Binder substitutions against a DUF2267 domain-containing protein from Pseudomonadaceae

Target sequence: MPRQVDVLSKSVQQTSIWLDEVTELLETDDKETAYQALRAVLMCVRDRIGVDNAAHLAAQLPVLIRGVFYDGFHPAAEPSRERTREAFLTKIHGSVTNLGVDSEKAARAVLEVMARHIDPHETEKVAGMFPAELRDLWPDRSRLH

Starting binder sequence: MSDDDDDDDEEEREKRALEEEFEALLKENGLSDDDDTEILRRMFKPLIRAFLFLMRIRRRRRR

Structure prediction before any mutation:
Amino acid sequence: MPRQVDVLSKSVQQTSIWLDEVTELLETDDKETAYQALRAVLMCVRDRIGVDNAAHLAAQLPVLIRGVFYDGFHPAAEPSRERTREAFLTKIHGSVTNLGVDSEKAARAVLEVMARHIDPHETEKVAGMFPAELRDLWPDRSRLH
Amino acid sequence: MSDDDDDDDEEEREKRALEEEFEALLKENGLSDDDDTEILRRMFKPLIRAFLFLMRIRRRRRR
Repeated sequence: MPRQVDVLSKSVQQTSIWLDEVTELLETDDKETAYQALRAVLMCVRDRIGVDNAAHLAAQLPVLIRGVFYDGFHPAAEPSRERTREAFLTKIHGSVTNLGVDSEKAARAVLEVMARHIDPHETEKVAGMFPAELRDLWPDRSRLH
Repeated sequence: MSDDDDDDDEEEREKRALEEEFEALLKENGLSDDDDTEILRRMFKPLIRAFLFLMRIRRRRRR
């Protein structure tokens, strides 16, 4: 832990930026809403892409967000295999509905913020693990300019 | 068992020490008692759990 102080300091700043960007995309001032959306969507991605790919993705997350990403992770469990947008978004719904946020809007917001901050090749790899119907939730690289 | 009780007490002291270090870090970065800072504190708790789990494994290997 003591050798991680510089990493934690940077992670505080990076996490604040991620949450600000999520609040902007969700059109809310409520950072609690942004946090719950971030947590729910990242955990759904984590559970779908398999343990090796989850580890590669996590290595590019700010360490505070990485901690949330790994919380409750069961790496021996079979990856989630939802094929429809509705089935995937149902997993997010329970976390964000009580906060007044549409689950599709939450998914699009978090995936966009993730794509802004993570290596584009990693983003493309993770998005490619989703069926075409779910891939539309991910941002188009041409629009991130 | 007393050994288990000693490990629990030591883990609680280590948890508190880690939380104190994080609070010092927040102050060094000019962060205060607002709602945004409280979210960061909650995000730190999973990291504490992961760290304490790894320390528990290392101690058992040494024994």

All structures and binding effects described here are computed rather than observed in experiments.

Problem. In the starting binder, L25 in helix 1 rests against target L8 and S9, while D36 and R42 in helix 2 form salt bridges with target K31 and E32. If the L25Q, D36P, R42M variant were built, would it be predicted to beat the start?

Solution. Probably not; it would fall short. No reliable bound structure emerges. Lost charge pairs, a more polar position 25 or a helix-straining proline could each be responsible.

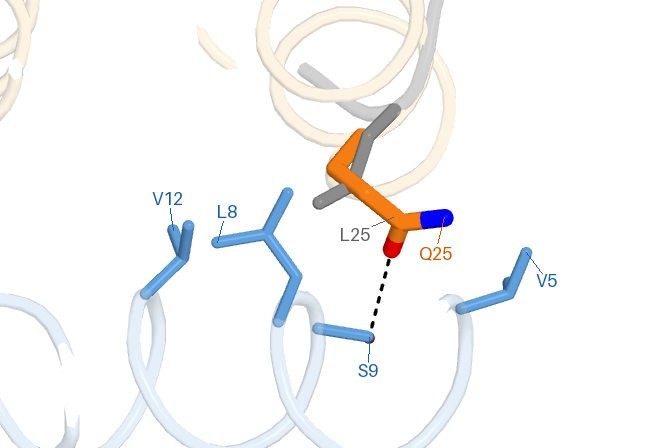
L25Q near target L8 and S9, with the old side chain gray, the new one orange and target residues blue. These views use one predicted model apiece and draw its polar contacts as dashes; only those that persist from model to model count as bonds in the text.

Problem. Binder P46, in helix 2, lies against target D71. Would swapping in the P46S variant improve predicted binding?

Solution. Yes, an improvement. S46 touches target V68 and hydrogen-bonds to D71, which proline cannot do. Removing proline may also relax the helix. Elsewhere, binder A50 reaches target Y70, and binder N29 loses its hydrogen bond to target Q13. P46S is carried forward.

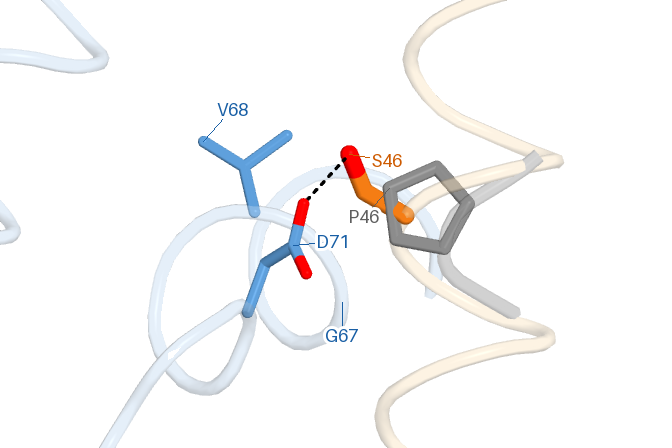
P46S near target V68 and D71.

Problem. Binder E21 has no lasting target contact, and I39 lies against target K31 and Y35. Say whether E21D with I39F raises predicted binding.

Solution. It doesn't; it lowers it. D21 remains unengaged. F39 adds target L19, but the binder's D36 salt bridge and its L40 contact with target T15 disappear. The ring may crowd its neighbors, though E21D could share the blame.

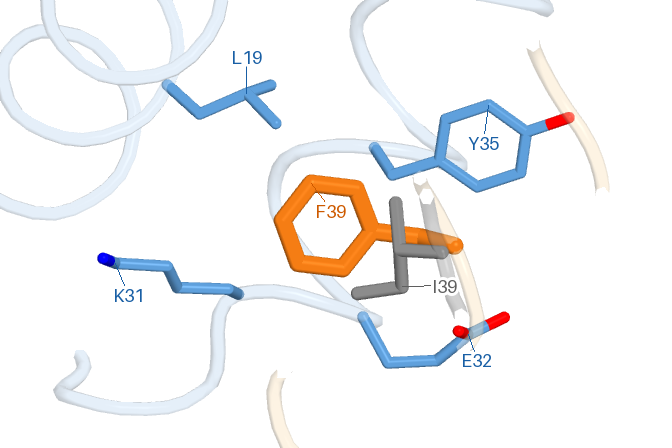
I39F near target L19, K31 and Y35.

Problem. Binder N29, in helix 1, only grazes target S9. Would the N29R variant be expected to bind weaker than the best design so far, or stronger?

Solution. Probably neither; roughly equal. R29 hydrogen-bonds to S9, including its backbone, but such bonds may merely replace those to water. N29 stays.

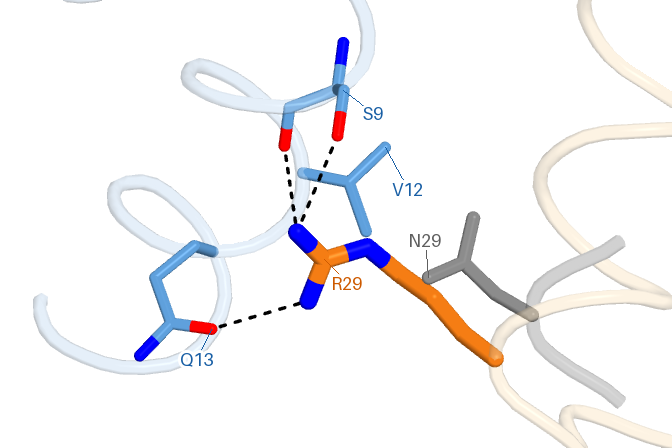
N29R near target S9, V12 and Q13.

Problem. Binder F22, in helix 1, nestles against target V12 and L64. Does the F22L variant enhance modelled binding?

Solution. No, it reduces it. L22 holds no consistent contact with the target. Leucine is hydrophobic too, but apparently too short to reach this nonpolar patch.

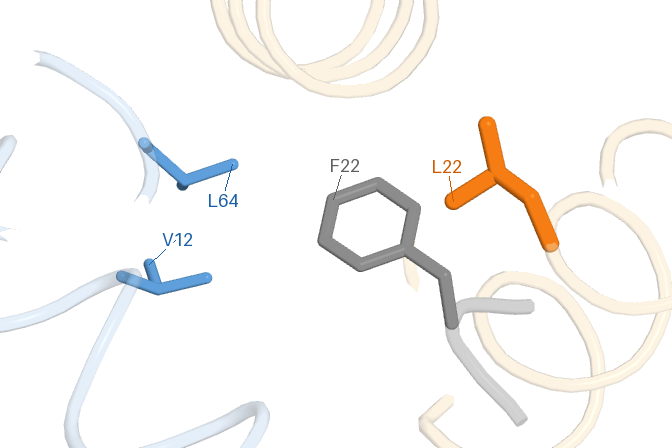
F22L near target V12 and L64.

Problem. In helix 2, binder L47 covers target V63 and G67, and A50 meets target Y70. Suppose someone swapped in L47E and A50S. Would that be an upgrade for predicted binding?

Solution. No, a large downgrade, with no dependable model of the complex. Both substitutions put polar groups where nonpolar ones lay, and burying glutamate's charge is probably especially costly.

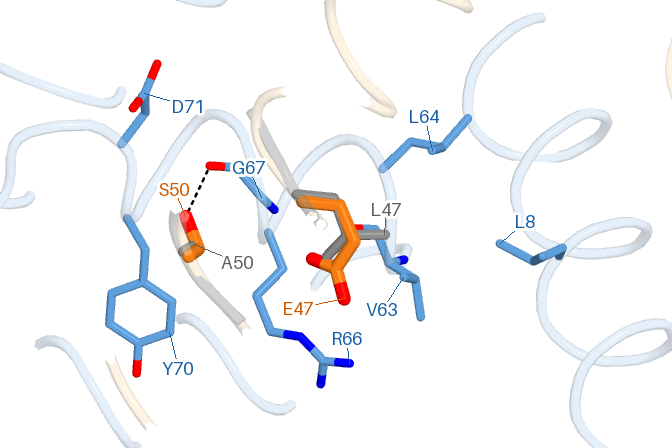
L47E and A50S near target V63, G67 and Y70.

Problem. Binder F22 touches target V12 and L64, L40 touches target T15, and L47 touches target V63 and G67. Would the F22S, L40I, L47F variant be predicted to beat the best design so far?

Solution. Probably not; it would fall far short. S22 loses its hold, I40 keeps T15, and F47 retains only V63. Given the F22L result, the missing ring at 22 is a likely contributor.

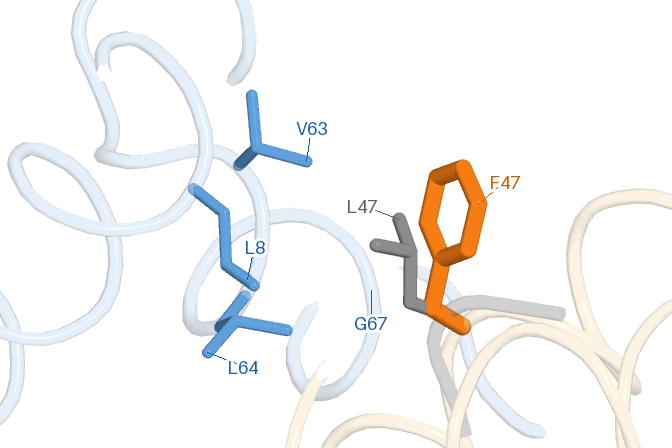
L47F near target V63, L64 and G67.

Problem. Binder L18, in helix 1, now has no persistent contact, D36 pairs with target K31, and I39 meets target K31 and Y35. Would moving to L18H, D36W and I39W improve predicted binding?

Solution. No, a setback. H18 stays unengaged. W36 spreads over target S16, L19, D20, T23 and K31, hydrogen-bonding to D20, while W39 adds a hydrogen bond to target E32. The wider footprint may not repay the lost salt bridge and the bulk on this charged surface.

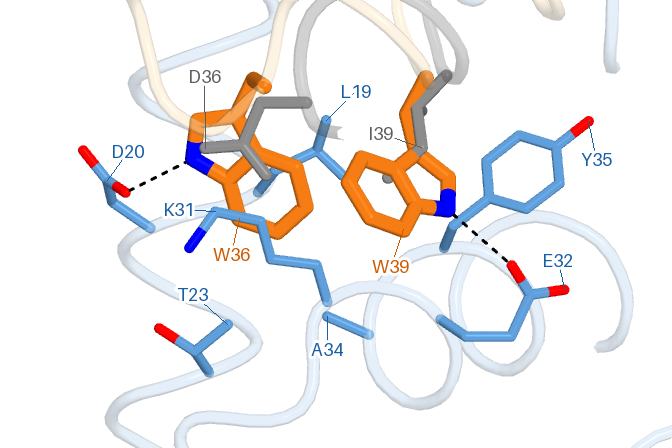
D36W and I39W near target D20, K31, E32 and Y35.

Problem. Binder N29 brushes target S9, R42 pairs with target E32, and A50 meets target Y70. Say whether N29R, R42E and A50L together raise predicted binding.

Solution. They do. R29 hydrogen-bonds to S9, E42 gives up the salt bridge and skims target Y35, and L50 lies against Y70. Binder I39 also gains target E32, and binder S46 gains target G67. Since N29R alone was neutral, the benefit may come from 42 or 50. All three are kept.

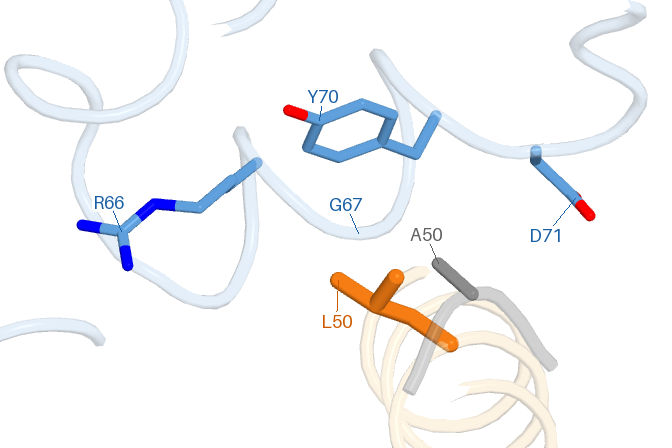
A50L near target G67 and Y70.

Problem. Binder L50 leans on target Y70. Would the L50A variant be expected to bind weaker than the best design so far, or stronger?

Solution. Weaker, most likely. A50 still touches Y70 and binder F53 picks up target P75, but binder S46 loses target G67. This reversal isolates a benefit from leucine, which probably covers the tyrosine ring more fully.

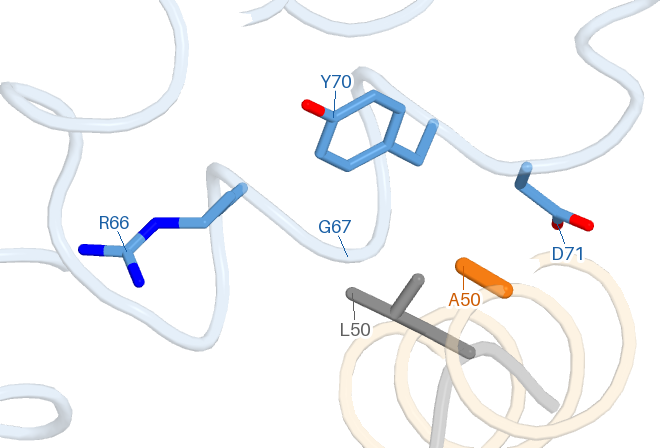
L50A near target G67 and Y70.

Problem. Binder L18 now touches target Q4, R29 hydrogen-bonds to target S9, and L50 meets target Y70. Does the L18E, R29K, L50M variant enhance modelled binding?

Solution. No, it reduces it. E18 loses Q4, and K29 bonds to S9 but no longer to its backbone. M50 extends to target R66 and G67 while keeping Y70. Gains and losses are mixed, so the contacts single out no cause.

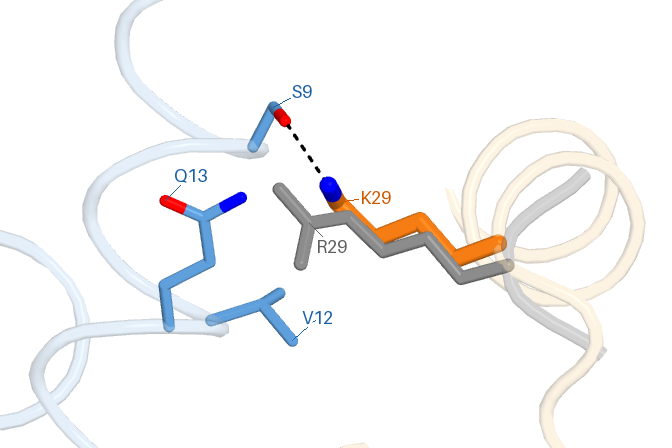
R29K near target S9, V12 and Q13.

Problem. Binder D36 pairs with target K31, while R58 in helix 2 has no regular target contact. Suppose someone swapped in D36E and R58A. Would predicted binding get an upgrade?

Solution. No, more of a wash. A58 is also unengaged. E36 keeps the salt bridge and hydrogen-bonds to target S16, but approaches the like charge of target D20, and binder R29 loses its bonds to target S9. These effects may cancel.

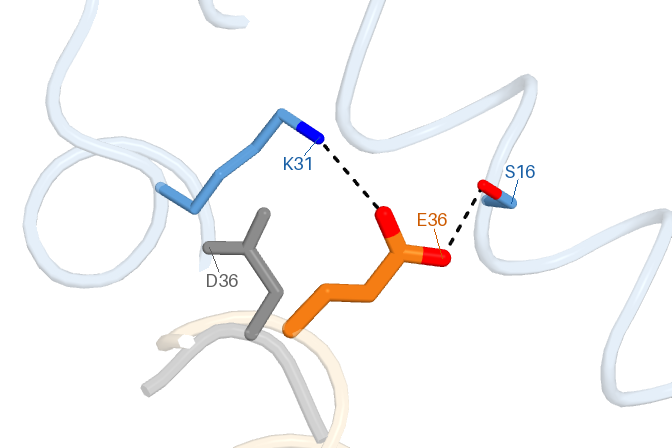
D36E near target S16 and K31.

Problem. Binder L31, in the loop between the helices, grazes target V12, and F51 in helix 2 now lacks a stable contact. Would the L31M, F51Y variant be predicted to beat the best design so far?

Solution. Probably not; they'd be even. M31 also just grazes V12 and Y51 finds no partner, as suits conservative changes at the margins.

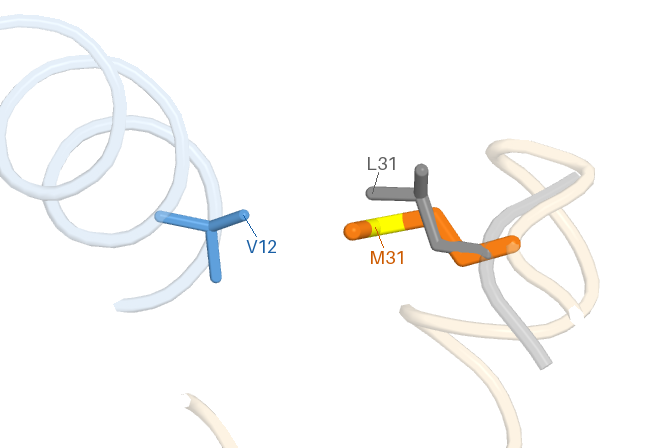
L31M near target V12.

Problem. Binder L18 touches target Q4, and R29 hydrogen-bonds to target S9. Would switching to L18V and R29A improve predicted binding?

Solution. No, a large setback. V18 loses Q4, and A29 only brushes target V5. In helix 2, binder D36 and S46 sit less snugly against the target. Shortening both side chains may loosen helix 1 and shift the whole binder.

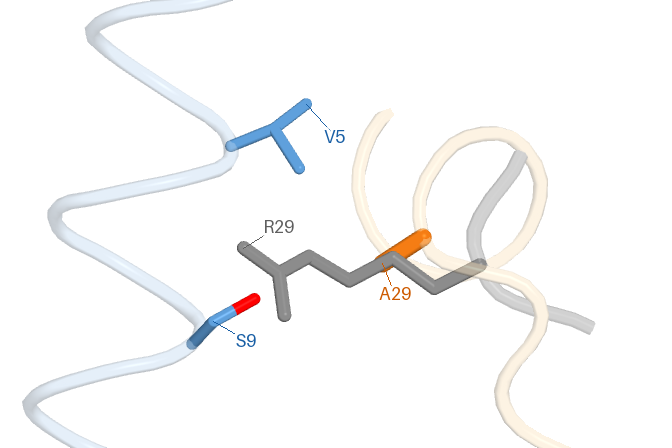
R29A near target V5 and S9, with the old binder laid onto the new pose.

Problem. Binder D36 forms its salt bridge with target K31. Say whether D36E alone raises predicted binding.

Solution. It doesn't; predicted binding is flat. E36 again keeps K31, gains target S16 and nears target D20, while binder R29 lets go of target S9. The same trade thus occurs without R58A.

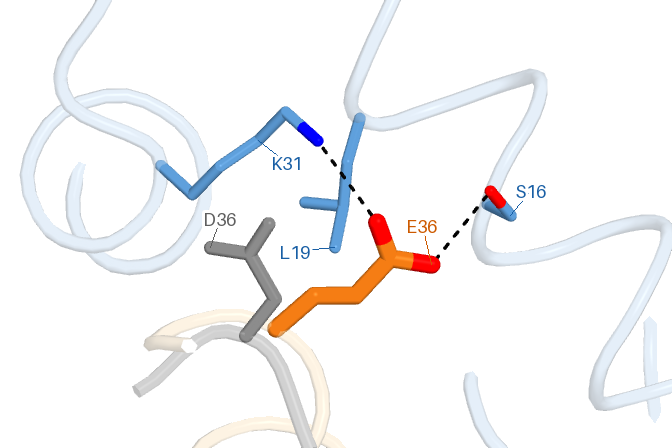
D36E near target S16, L19 and K31.

Problem. In helix 1, binder L18 touches target Q4, and L25 touches target L8 and S9. Would the L18F, L25I variant be expected to bind weaker than the best design so far, or stronger?

Solution. Stronger, most likely. F18 settles on L8, which binder F44 releases, and I25 adds target V5 to L8 and S9. Together they probably cover this nonpolar face better, though neither can be credited alone. Both are carried forward.

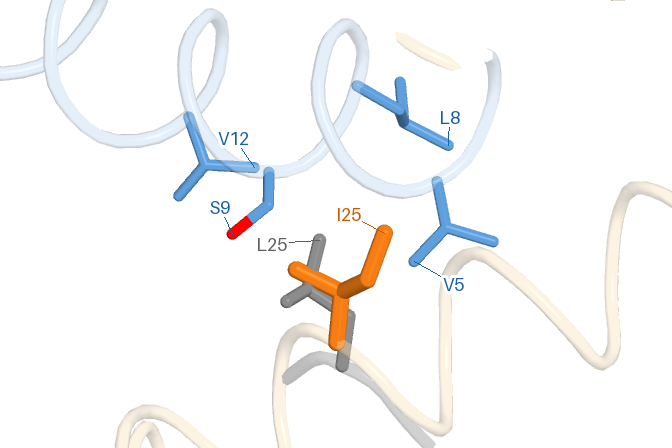
L25I near target V5, L8 and S9.

Problem. Binder F22 now contacts target L8 and L64, I25 contacts target V5, L8 and S9, and R49 in helix 2 pairs with target D71. Does the F22Y, I25E, R49K variant enhance modelled binding?

Solution. No, it reduces it sharply. Y22 only skims target L8, V12 and L64. E25 hydrogen-bonds to S9 but abandons V5 and L8. K49 preserves the salt bridge, so polar groups on the hydrophobic patch are the likelier cause.

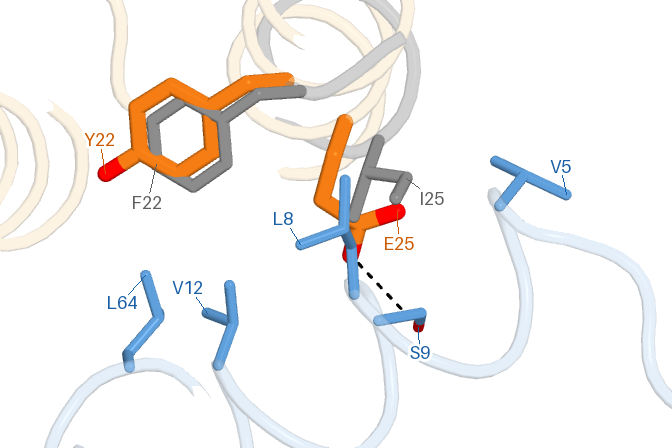
I25E and F22Y near target V5, L8, S9 and L64.

Problem. Binder D36 still pairs with target K31. Suppose someone swapped in D36E with F18 and I25 present. Would that be an upgrade for predicted binding?

Solution. No, another wash. E36 keeps K31 and bonds to target S16, perhaps offset by repulsion from target D20 and the loss of binder R29's bond to the backbone of target S9. D36 stays.

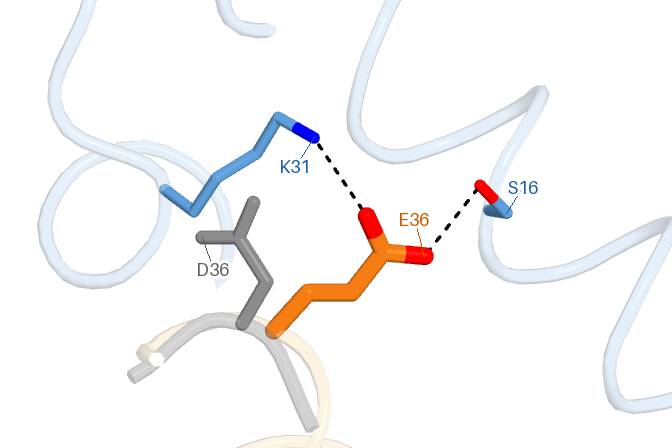
D36E near target S16 and K31.

The best design overall carries L18F, L25I, N29R, R42E, P46S and A50L. It has a confidently modelled interface and is predicted to bind far better than the start.

Final binder sequence: MSDDDDDDDEEEREKRAFEEEFEAILKERGLSDDDDTEILREMFKSLIRLFLFLMRIRRRRRR

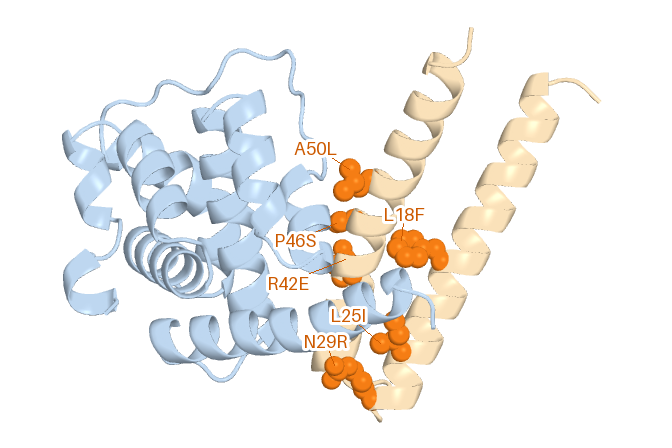
The final complex, with the target pale blue, the binder pale orange and side chains that differ from the start as orange spheres.

The predictions favor hydrophobic cover for target V5, L8 and L64, supplied by binder F18, F22 and I25, with phenylalanine preferred at 22. In binder helix 2, they favor leucine at 47 against target V63 and G67, and leucine over alanine at 50 against target Y70. Binder M43 meets target T15, Y35, L64, I65 and V68, and F44 meets target L64, but neither is varied.

Around this core, the favored design has a small hydrogen-bond donor at 46 and a positive charge at 49 for target D71, either acidic residue at 36 for target K31, and arginine at 29 by target S9, though that arginine gives no gain alone. The predictions argue against shrinking 22 or 50. From combined substitutions, they also caution against polar residues at 22, 25 or 47, bulky rings at 36 or 39, and shortening 18 and 29 together.